Designing a nanobody against an HTH hxlR-type domain-containing protein

Target, the HTH hxlR-type domain-containing protein from Pseudomonadota: MPVSPIAPLSQMMAEYSDPSQCPVRNVLDQLGDKWSVLIISALAHRPYRFGELKREISDISQRMLTQTLRDLQADGLIERTVFPTTPPSVEYKLSPMGHSFLVPLSAMVDWAFEHFPAIREARQEFAKAA

Starting nanobody, numbered sequentially along its chain: QVQLVESGGGLVQAGGSLRLSCAVSGRTSGIGAIGWFRQAPGKEREFVAGINLKDGITYVADSAKGRFTISRDNAKNSVYLQMDSLKPEDTALYYCAAIRLGLGADHWEAEIFRYWGQGTQVTVSS

Folding the sequences together gives this model.
């Protein structure tokens, strides 16, 4: 597929006089967050329960996981399902919209794997100059 | 950069078998899933079979269930597609593809895969 050019910021700002209505800003507020990215990456594999996500993303706090799941659900990116077991069990999975995000996400993940060694080296060189 | 090289395609009679190989090389760290896709003339690329590299669970499209098996050889850094009971409608260009995400049953779509081989032709004559 052809790659669409990115419109200049000035052109995008002319269309959205109110920055709060900018689609890019709104999406980045949610999906520019590392916890959102990590949760969606895990859910690409299978549905998860809360505790399973907490263990998979070991550095996330329970409060942050709860809030991020709530926000992703509110944006329609994940679905929460309650099963009528005793006690009730809850699973999270990608919605169809959440699944469609795997296209740009896979590109970002690939870029990170390719360039992280160079980023680490640059960080080390910067720290020496400080 | 990840390189994928398919081999094992060819001409075979209906009811016959072929084994496709996908050799994976380059910066393979983080590859989470590898799949086989095929494209018949005038049709869109379709999923055939895939393997999640984290847990080894395999997935096979309905059109290939019971006939095709995907497997992995970690020592040779290769993935195989064993195709048995071949039919003329299996005739297509077969591609190996890879992605740096683990995938489950519902997410094997060509547009999310980042790395593709050049393809190997499979032709099944009646």
């Amino acid at each position: 597929m052809p790659v669409s050019p990115i419109a200049p910021l000035s052109q995008m700002m002319a269309e959205y006089s109110d920055p709060s209505q900018c689609p890019v800003r709104n999406v980045l507020d949610q999906l520019g967050d590392k916890w959102s990215v990590l949760i969606i990456s895990a859910l690409a594999h299978r549905p998860y329960r809360f505790g399973e996500l907490k263990r998979e993303i070991s550095d996330i706090s329970q409060r942050m996981l709860t809030q991020t799941l709530r926000d992703l659900q509110a944006d329609g990116l994940i679905e929460r399902t309650v099963f009528p077991t005793t006690p009730p069990s809850v699973e999270y999975k990608l919605s169809p919209m959440g699944h469609s995000f795997l296209v740009p996400l896979s590109a970002m993940v690939d870029w990170a794997f390719e360039h992280f060694p160079a980023i680490r080296e640059a960080r080390q060189e910067f720290a020496k100059a400080a | 950069q990840v390189q994928l090289v398919e081999s094992g395609g060819g001409l075979v009679q209906a009811g016959g078998s072929l084994r496709l190989s996908c050799a994976v090389s380059g910066r393979t760290s983080g590859i989470g899933a590898i799949g086989w896709f095929r494209q018949a003339p005038g049709k869109e690329r379709e999923f055939v079979a895939g393997i999640n590299l984290k847990d080894g669970i395999t997935y096979v499209a309905d059109s290939a269930k019971g006939r095709f098996t995907i497997s992995r050889d970690n020592a040779k850094n290769s993935v195989y597609l064993q195709m048995d009971s071949l039919k003329p409608e299996d005739t297509a260009l077969y591609y190996c593809a890879a992605i740096r995400l683990g995938l489950g049953a519902d997410h094997w779509e060509a547009e999310i895969f980042r790395y593709w081989g050049q393809g190997t032709q499979v032709t099944v004559s009646s």

The site was mostly helical. On one side, the nanobody's CDR3 backbone hydrogen-bonded to that of target Ala44 and His45, while CDR2 reached target His45 and Glu56. On the other, CDR3 side chains lay along the target from His99 to Phe113, and Arg27 of CDR1 formed a salt bridge with target Glu114.

Structures and outcomes were all computed rather than measured, with each effect judged by comparing predicted interfaces. Each step was made on, and compared with, the best design so far, called the template.

Step 1. G30F, in CDR1, was disfavored by the calculation. Gly30 had only grazed target Phe113, and with phenylalanine the nanobody could not be placed confidently. The loop may have lacked room for a ring, or needed glycine's backbone freedom. Gly30 stayed.

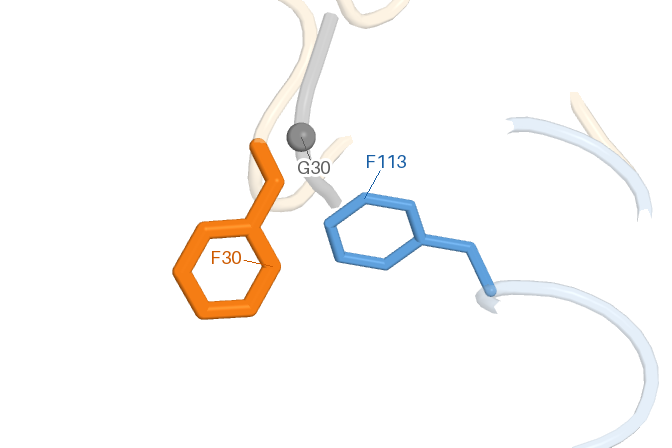
G30F near target Phe113, with the old side chain in gray, the new one in orange and target residues in blue. Only one of the repeated predictions is pictured each time, with dashes for its possible hydrogen bonds; the text follows the consensus of the predictions, so the two can differ.

Step 2. E111Y, in CDR3, was predicted to destabilize the complex and was dropped. Glu111 had made marginal contact with target Val103. Tyrosine might seem a suitable neighbor for valine, but no reliable binding mode emerged, and the contacts did not explain why.

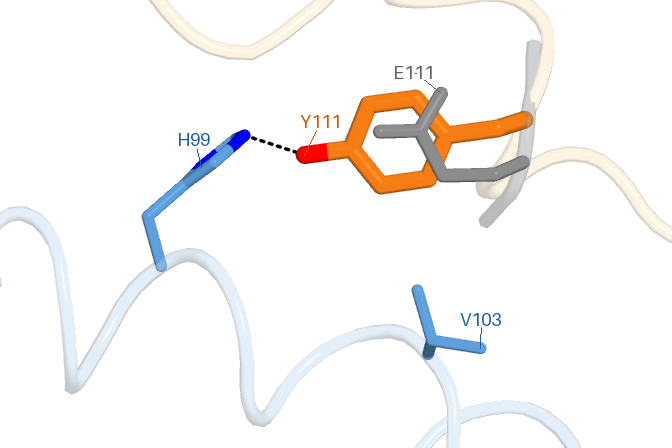
E111Y beside target His99 and Val103.

Step 3. The calculation disfavored the CDR3 changes L103T/D106S/H107F, so the template stood. Leu103 and Asp106 had been peripheral, whereas His107 had rested against target Ala44, Leu94, His99 and Leu102 and hydrogen-bonded to His99. Phenylalanine could not supply that bond, but the variant's placement was uncertain and no single change could be blamed.

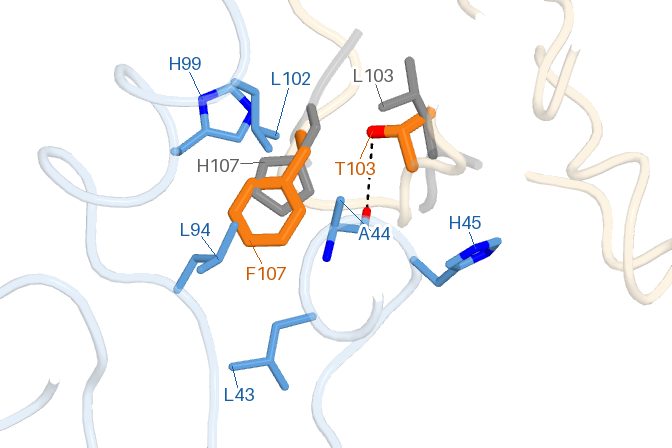
L103T/H107F with target Ala44, His45, Leu94, His99 and Leu102.

Step 4. G102V, in CDR3, was predicted to stabilize the complex and entered the template. Valine kept glycine's backbone hydrogen bond to target His45 and added packing against that residue, which plausibly accounted for the gain. Elsewhere, nanobody Tyr115 acquired a hydrogen bond to target Glu114.

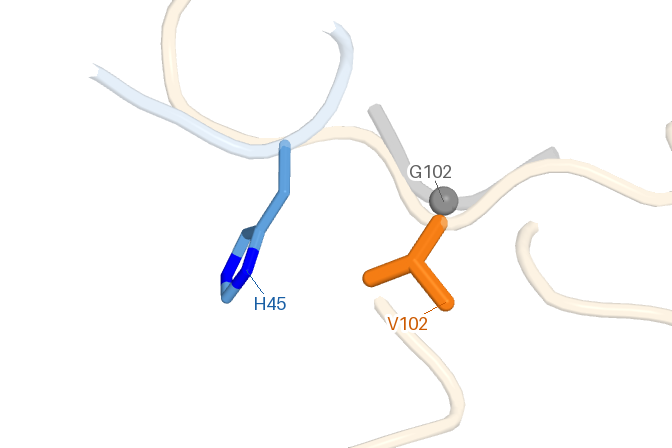
G102V next to target His45.

Step 5. A105V/E109W/I112Y, all in CDR3, was disfavored by the calculation and discarded. Trp109 lost glutamate's hydrogen bond and packing with target His99, while Val105 stayed peripheral. Tyr112 kept isoleucine's contacts and also reached His99, but nanobody Asn52 lost its bond to target His45, and His107 its packing against target Leu102. The losses apparently outweighed the gains.

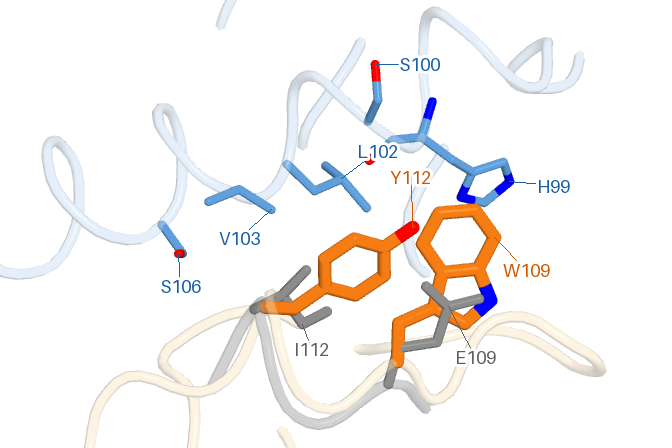
E109W/I112Y along target His99, Leu102, Val103 and Ser106.

Step 6. R27N/N52K was predicted to destabilize the complex strongly and was not kept. Arg27 had engaged both the side chain and backbone of target Glu114, and Asn52 in CDR2 had hydrogen-bonded to target His45. No dependable arrangement was found for the variant. Short, neutral asparagine could not replace the salt bridge, though either change may have been responsible.

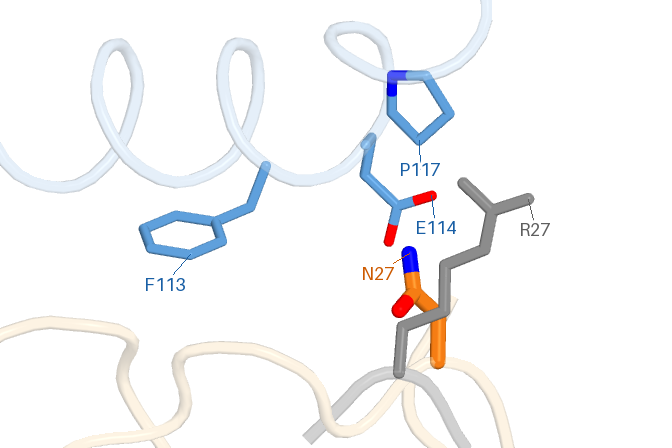
R27N near target Phe113, Glu114 and Pro117.

Step 7. The calculation strongly disfavored G30E/L103Q/D106F, leaving the template as it was. Gly30 had brushed target Phe113, Leu103 had brushed Ala44 and His45, and Asp106 had just reached Ala44. Such light contacts did not explain why the variant had no convincing position on the target.

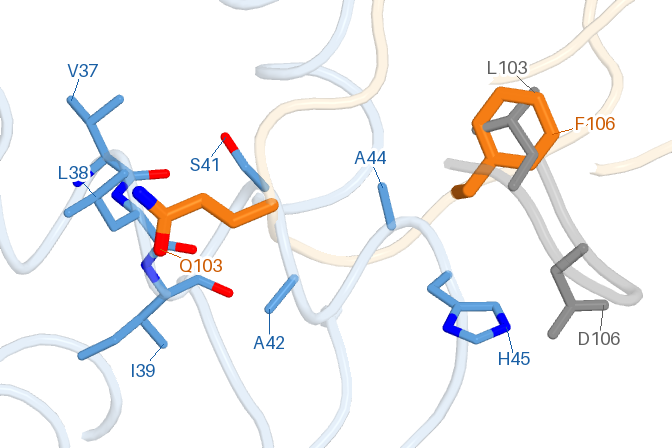
L103Q/D106F, with the variant laid onto the template's pose, near target Leu38, Ser41, Ala44 and His45.

Step 8. G30T/I99E/I112T was rejected, with a large predicted destabilization. In CDR3, Ile99 had leaned on target Ser106, and Ile112 had covered target Leu102 and Val103. The variant could not be positioned reliably. A charge at 99 and a smaller, polar side chain at 112 may have spoiled that packing, although Gly30 was also lost.

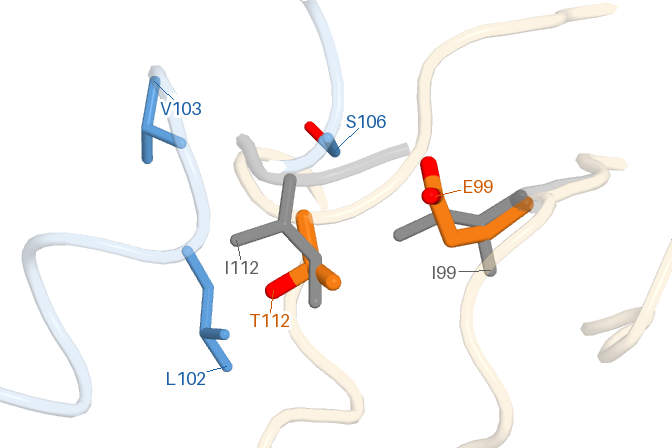
I99E/I112T, with the variant superimposed on the template's pose, beside target Leu102, Val103 and Ser106.

Step 9. I99V/V102A/E109D was favored by the calculation and became the template. All three CDR3 side chains shrank. Ala102 retained the backbone bond and packing with target His45, while Val99 and Asp109 loosened their contacts with target Ser106 and His99, respectively. Nanobody Gly104 gained a backbone bond to target Ala44 relative to the previous template, suggesting that the trimmed loop settled more closely there.

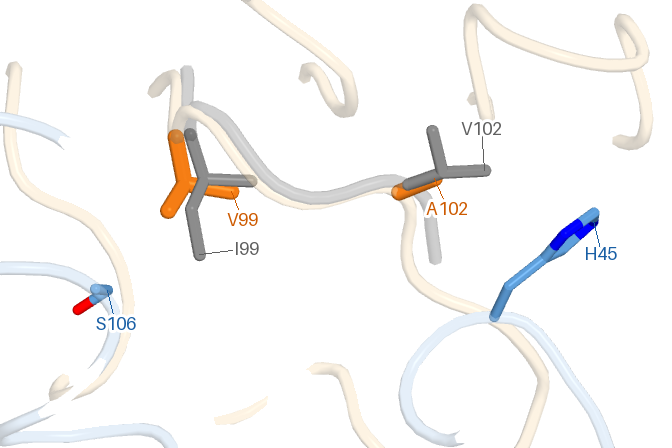
I99V/V102A with target Ser106 and His45.

Step 10. S29V/K54L/G104M was predicted to destabilize the complex greatly and was set aside. Met104 in CDR3 packed against target His45, Arg46 and Pro47 but lost glycine's backbone bond to His45. Leu54 in CDR2 traded a salt bridge with target Glu56 for packing against His45, and Val29 stayed peripheral. Extra nonpolar contact seemed a poor substitute for those polar pairings.

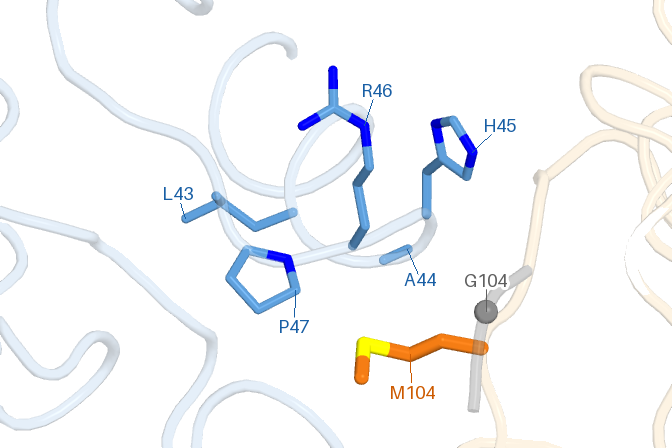
G104M beside target Ala44, His45, Arg46 and Pro47.

Step 11. The calculation disfavored K54N/D55T/E111M, and the template held. Met111 lay against target Val103 as glutamate had, but CDR2 lost both the Lys54 salt bridge to target Glu56 and the Asp55 hydrogen bond to target His45. Those losses were the likelier cause.

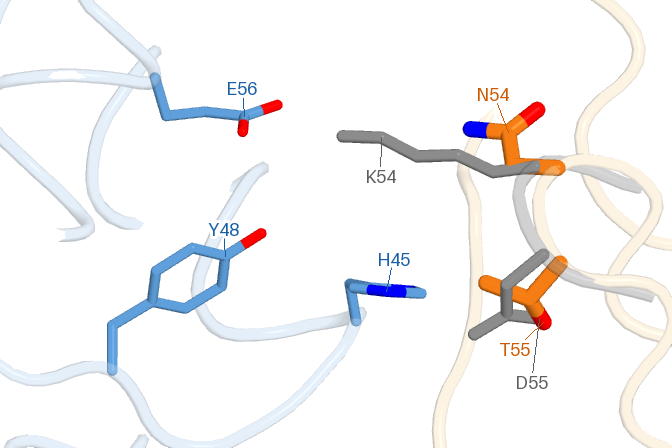
K54N/D55T facing target His45, Tyr48 and Glu56.

Step 12. A105P/D106G left the predicted stability essentially unchanged and was not adopted. Pro105 and Gly106 only skimmed target His45 and His99, respectively, and nanobody Asp55 added packing against His45. This part of CDR3 appeared to contribute little directly.

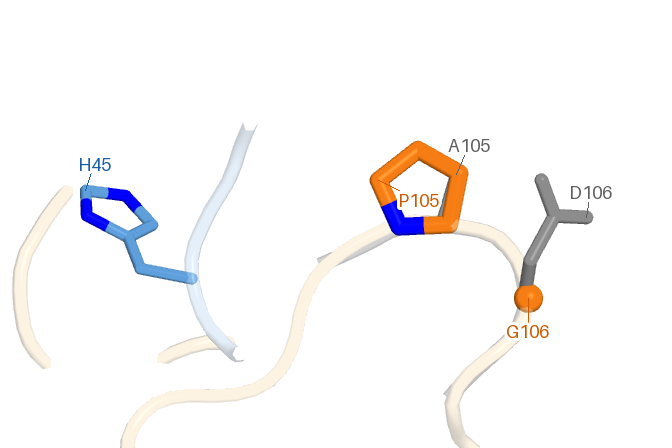
A105P/D106G near target His45.

Step 13. R27K/D55W/D106E was predicted to destabilize the complex and went no further. Lys27 preserved the salt bridge with target Glu114 but lost arginine's bond to its backbone, hinting that charge alone was not enough. Trp55 kept a hydrogen bond to target His45 and added packing, while Glu106 remained marginal. Nanobody Arg114 also stopped packing against target Asp110.

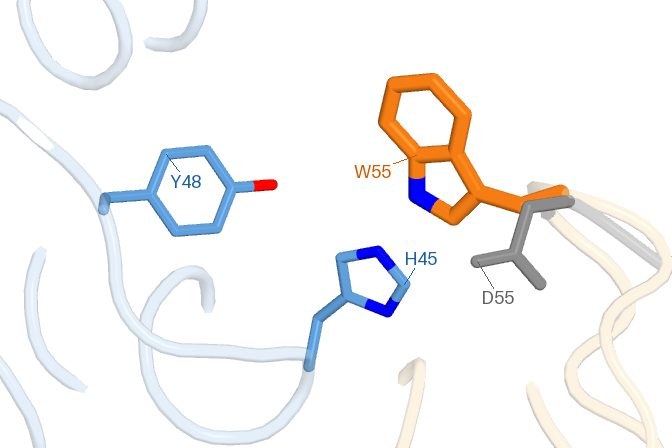
D55W with target His45 and Tyr48.

Step 14. The calculation favored D106G/H107Y, and both changes joined the template. Tyr107 lay against target Ala44, Leu94, His99 and Leu102, as histidine had, though without the hydrogen bond to His99. Gly106 stayed peripheral and had been part of a neutral pair in step 12. The larger ring may therefore have suited this mostly nonpolar patch, but it was never tested alone.

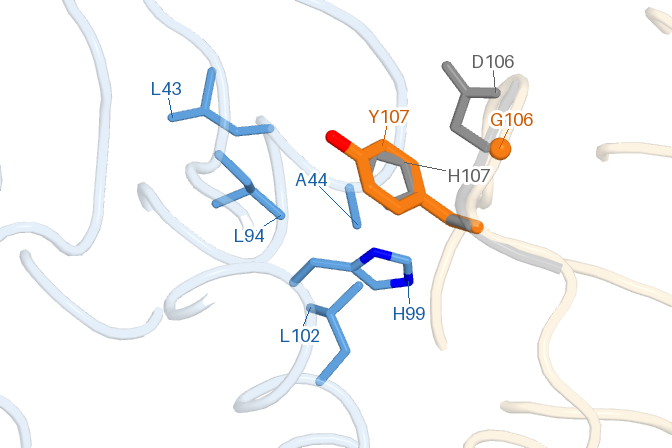
D106G/H107Y by target Ala44, Leu94, His99 and Leu102.

Step 15. D55N/Y107L/Y115H was about neutral in the calculation, so the template was retained. Leu107 no longer packed against target Leu94 or Leu102. His115 still bonded to target Asp110, but it and nanobody Gln1 lacked the earlier bonds to Glu114. Asn55 packed against target His45, while nanobody Asn52 took over the hydrogen bond there. The contacts left unclear why the losses cost so little.

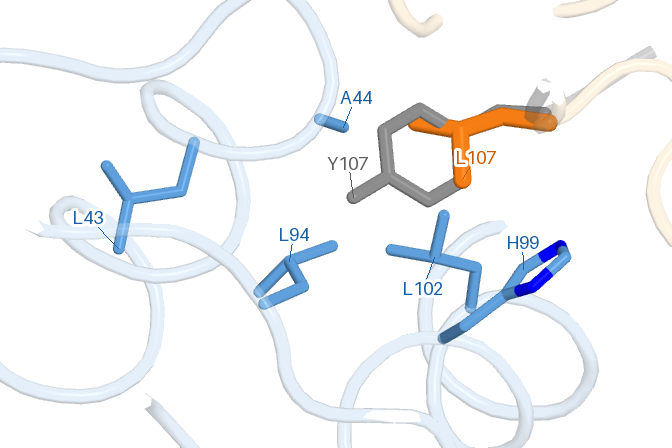
Y107L by target Ala44, Leu94, His99 and Leu102.

Step 16. G56D, in CDR2, made no appreciable difference to predicted stability and was not carried forward. Neither glycine nor aspartate made a consistent contact with the target, as expected for a position outside the interface.

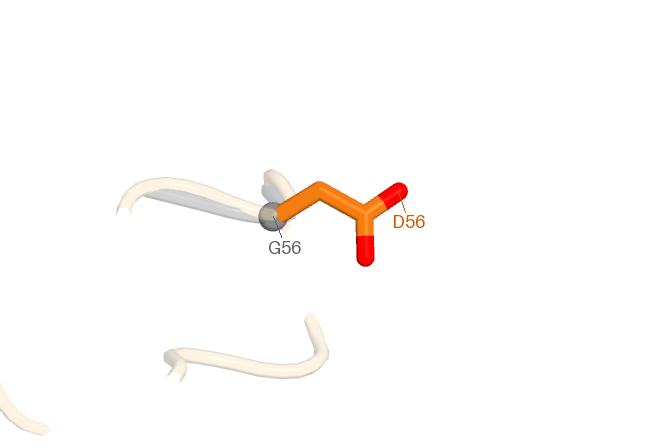
G56D, with no target residue close enough to be drawn.

Step 17. L103F/G104L/D109L, in CDR3, was heavily disfavored by the calculation and discarded. In the template, Gly104 had bonded to the backbone of target Ala44 and His45, and Asp109 to target His99. The variant's binding mode was uncertain. Added bulk may have disturbed the backbone pairing, and leucine at 109 offered no side-chain hydrogen bond.

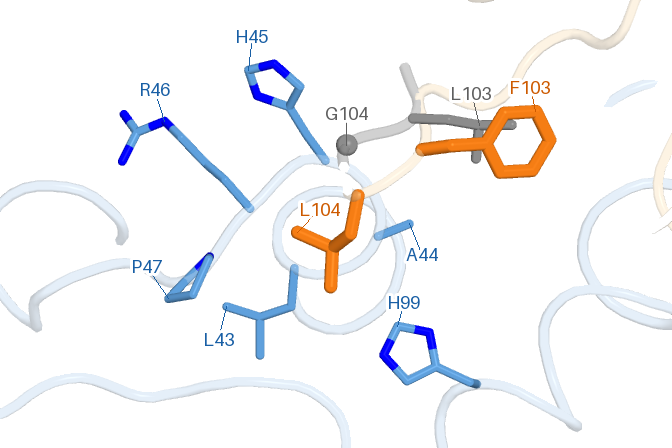
L103F/G104L near target Ala44, His45, Arg46 and Pro47.

Step 18. R27L/L101P/R114Q was predicted to destabilize the complex severely, and the template remained. Arg27 had paired with target Glu114. In CDR3, Leu101 had rested on target Ser41 and Ser106, and Arg114 on Ser106, Ala107 and Asp110. No trustworthy placement resulted, perhaps because two positive charges were removed near acidic target residues, or because proline distorted the loop.

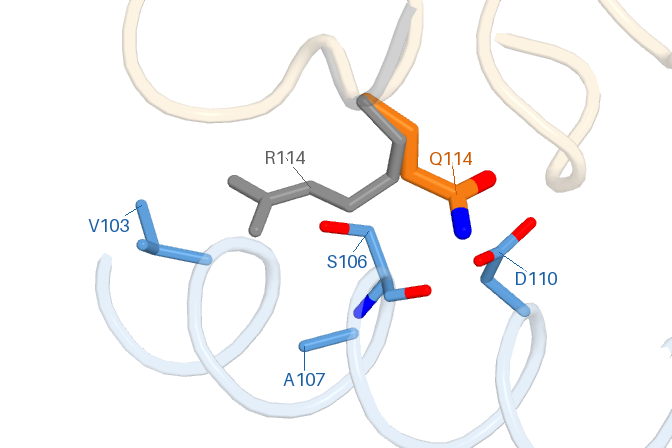
R114Q, with the variant overlaid on the template's pose, beside target Val103, Ser106, Ala107 and Asp110.

The best design was the template from step 14, carrying I99V/G102A/D106G/H107Y/E109D. The calculation favored it strongly over the start, and its interface was predicted with confidence.

Final nanobody: QVQLVESGGGLVQAGGSLRLSCAVSGRTSGIGAIGWFRQAPGKEREFVAGINLKDGITYVADSAKGRFTISRDNAKNSVYLQMDSLKPEDTALYYCAAVRLALGAGYWDAEIFRYWGQGTQVTVSS

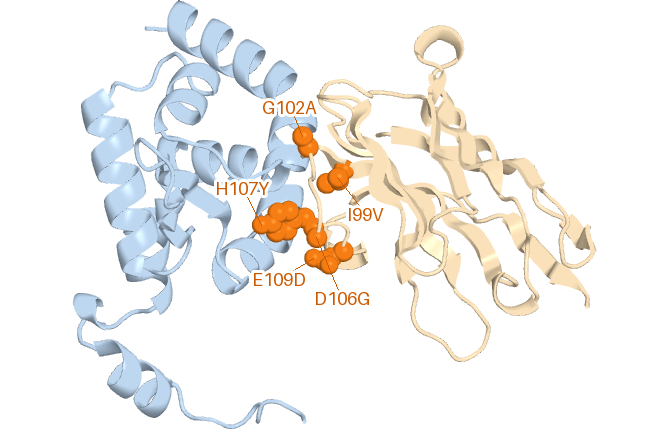
The final complex, with the target in pale blue, the nanobody in pale orange and side chains that differ from the start as orange spheres.

Overall, the predictions favored a CDR3 that paired its backbone with target Ala44 and His45, using alanine or valine at 102 and glycine at 104. They favored covering the patch around target Leu94, Leu102 and Val103 with Tyr107 and Ile112, although leucine at 107 was tolerated in one combination. Nanobody Leu101 supplied further packing at target Ser41 and Ser106.

Around this core, the preferred designs matched the target's polar groups. Nanobody Arg27, Arg100, Arg114 and Tyr115 met the acidic surface of target Asp110 and Glu114, Lys54 paired with target Glu56, and Asp55 and Asp109 bonded to target His45 and His99, respectively.

The predictions went against variants that replaced Arg27, Gly30, Lys54, Gly104 or Ile112, or put large hydrophobic residues at 109 or 111, though most of that evidence came from combined changes. In general, they favored modest adjustments of fit that preserved the salt bridges and backbone pairing.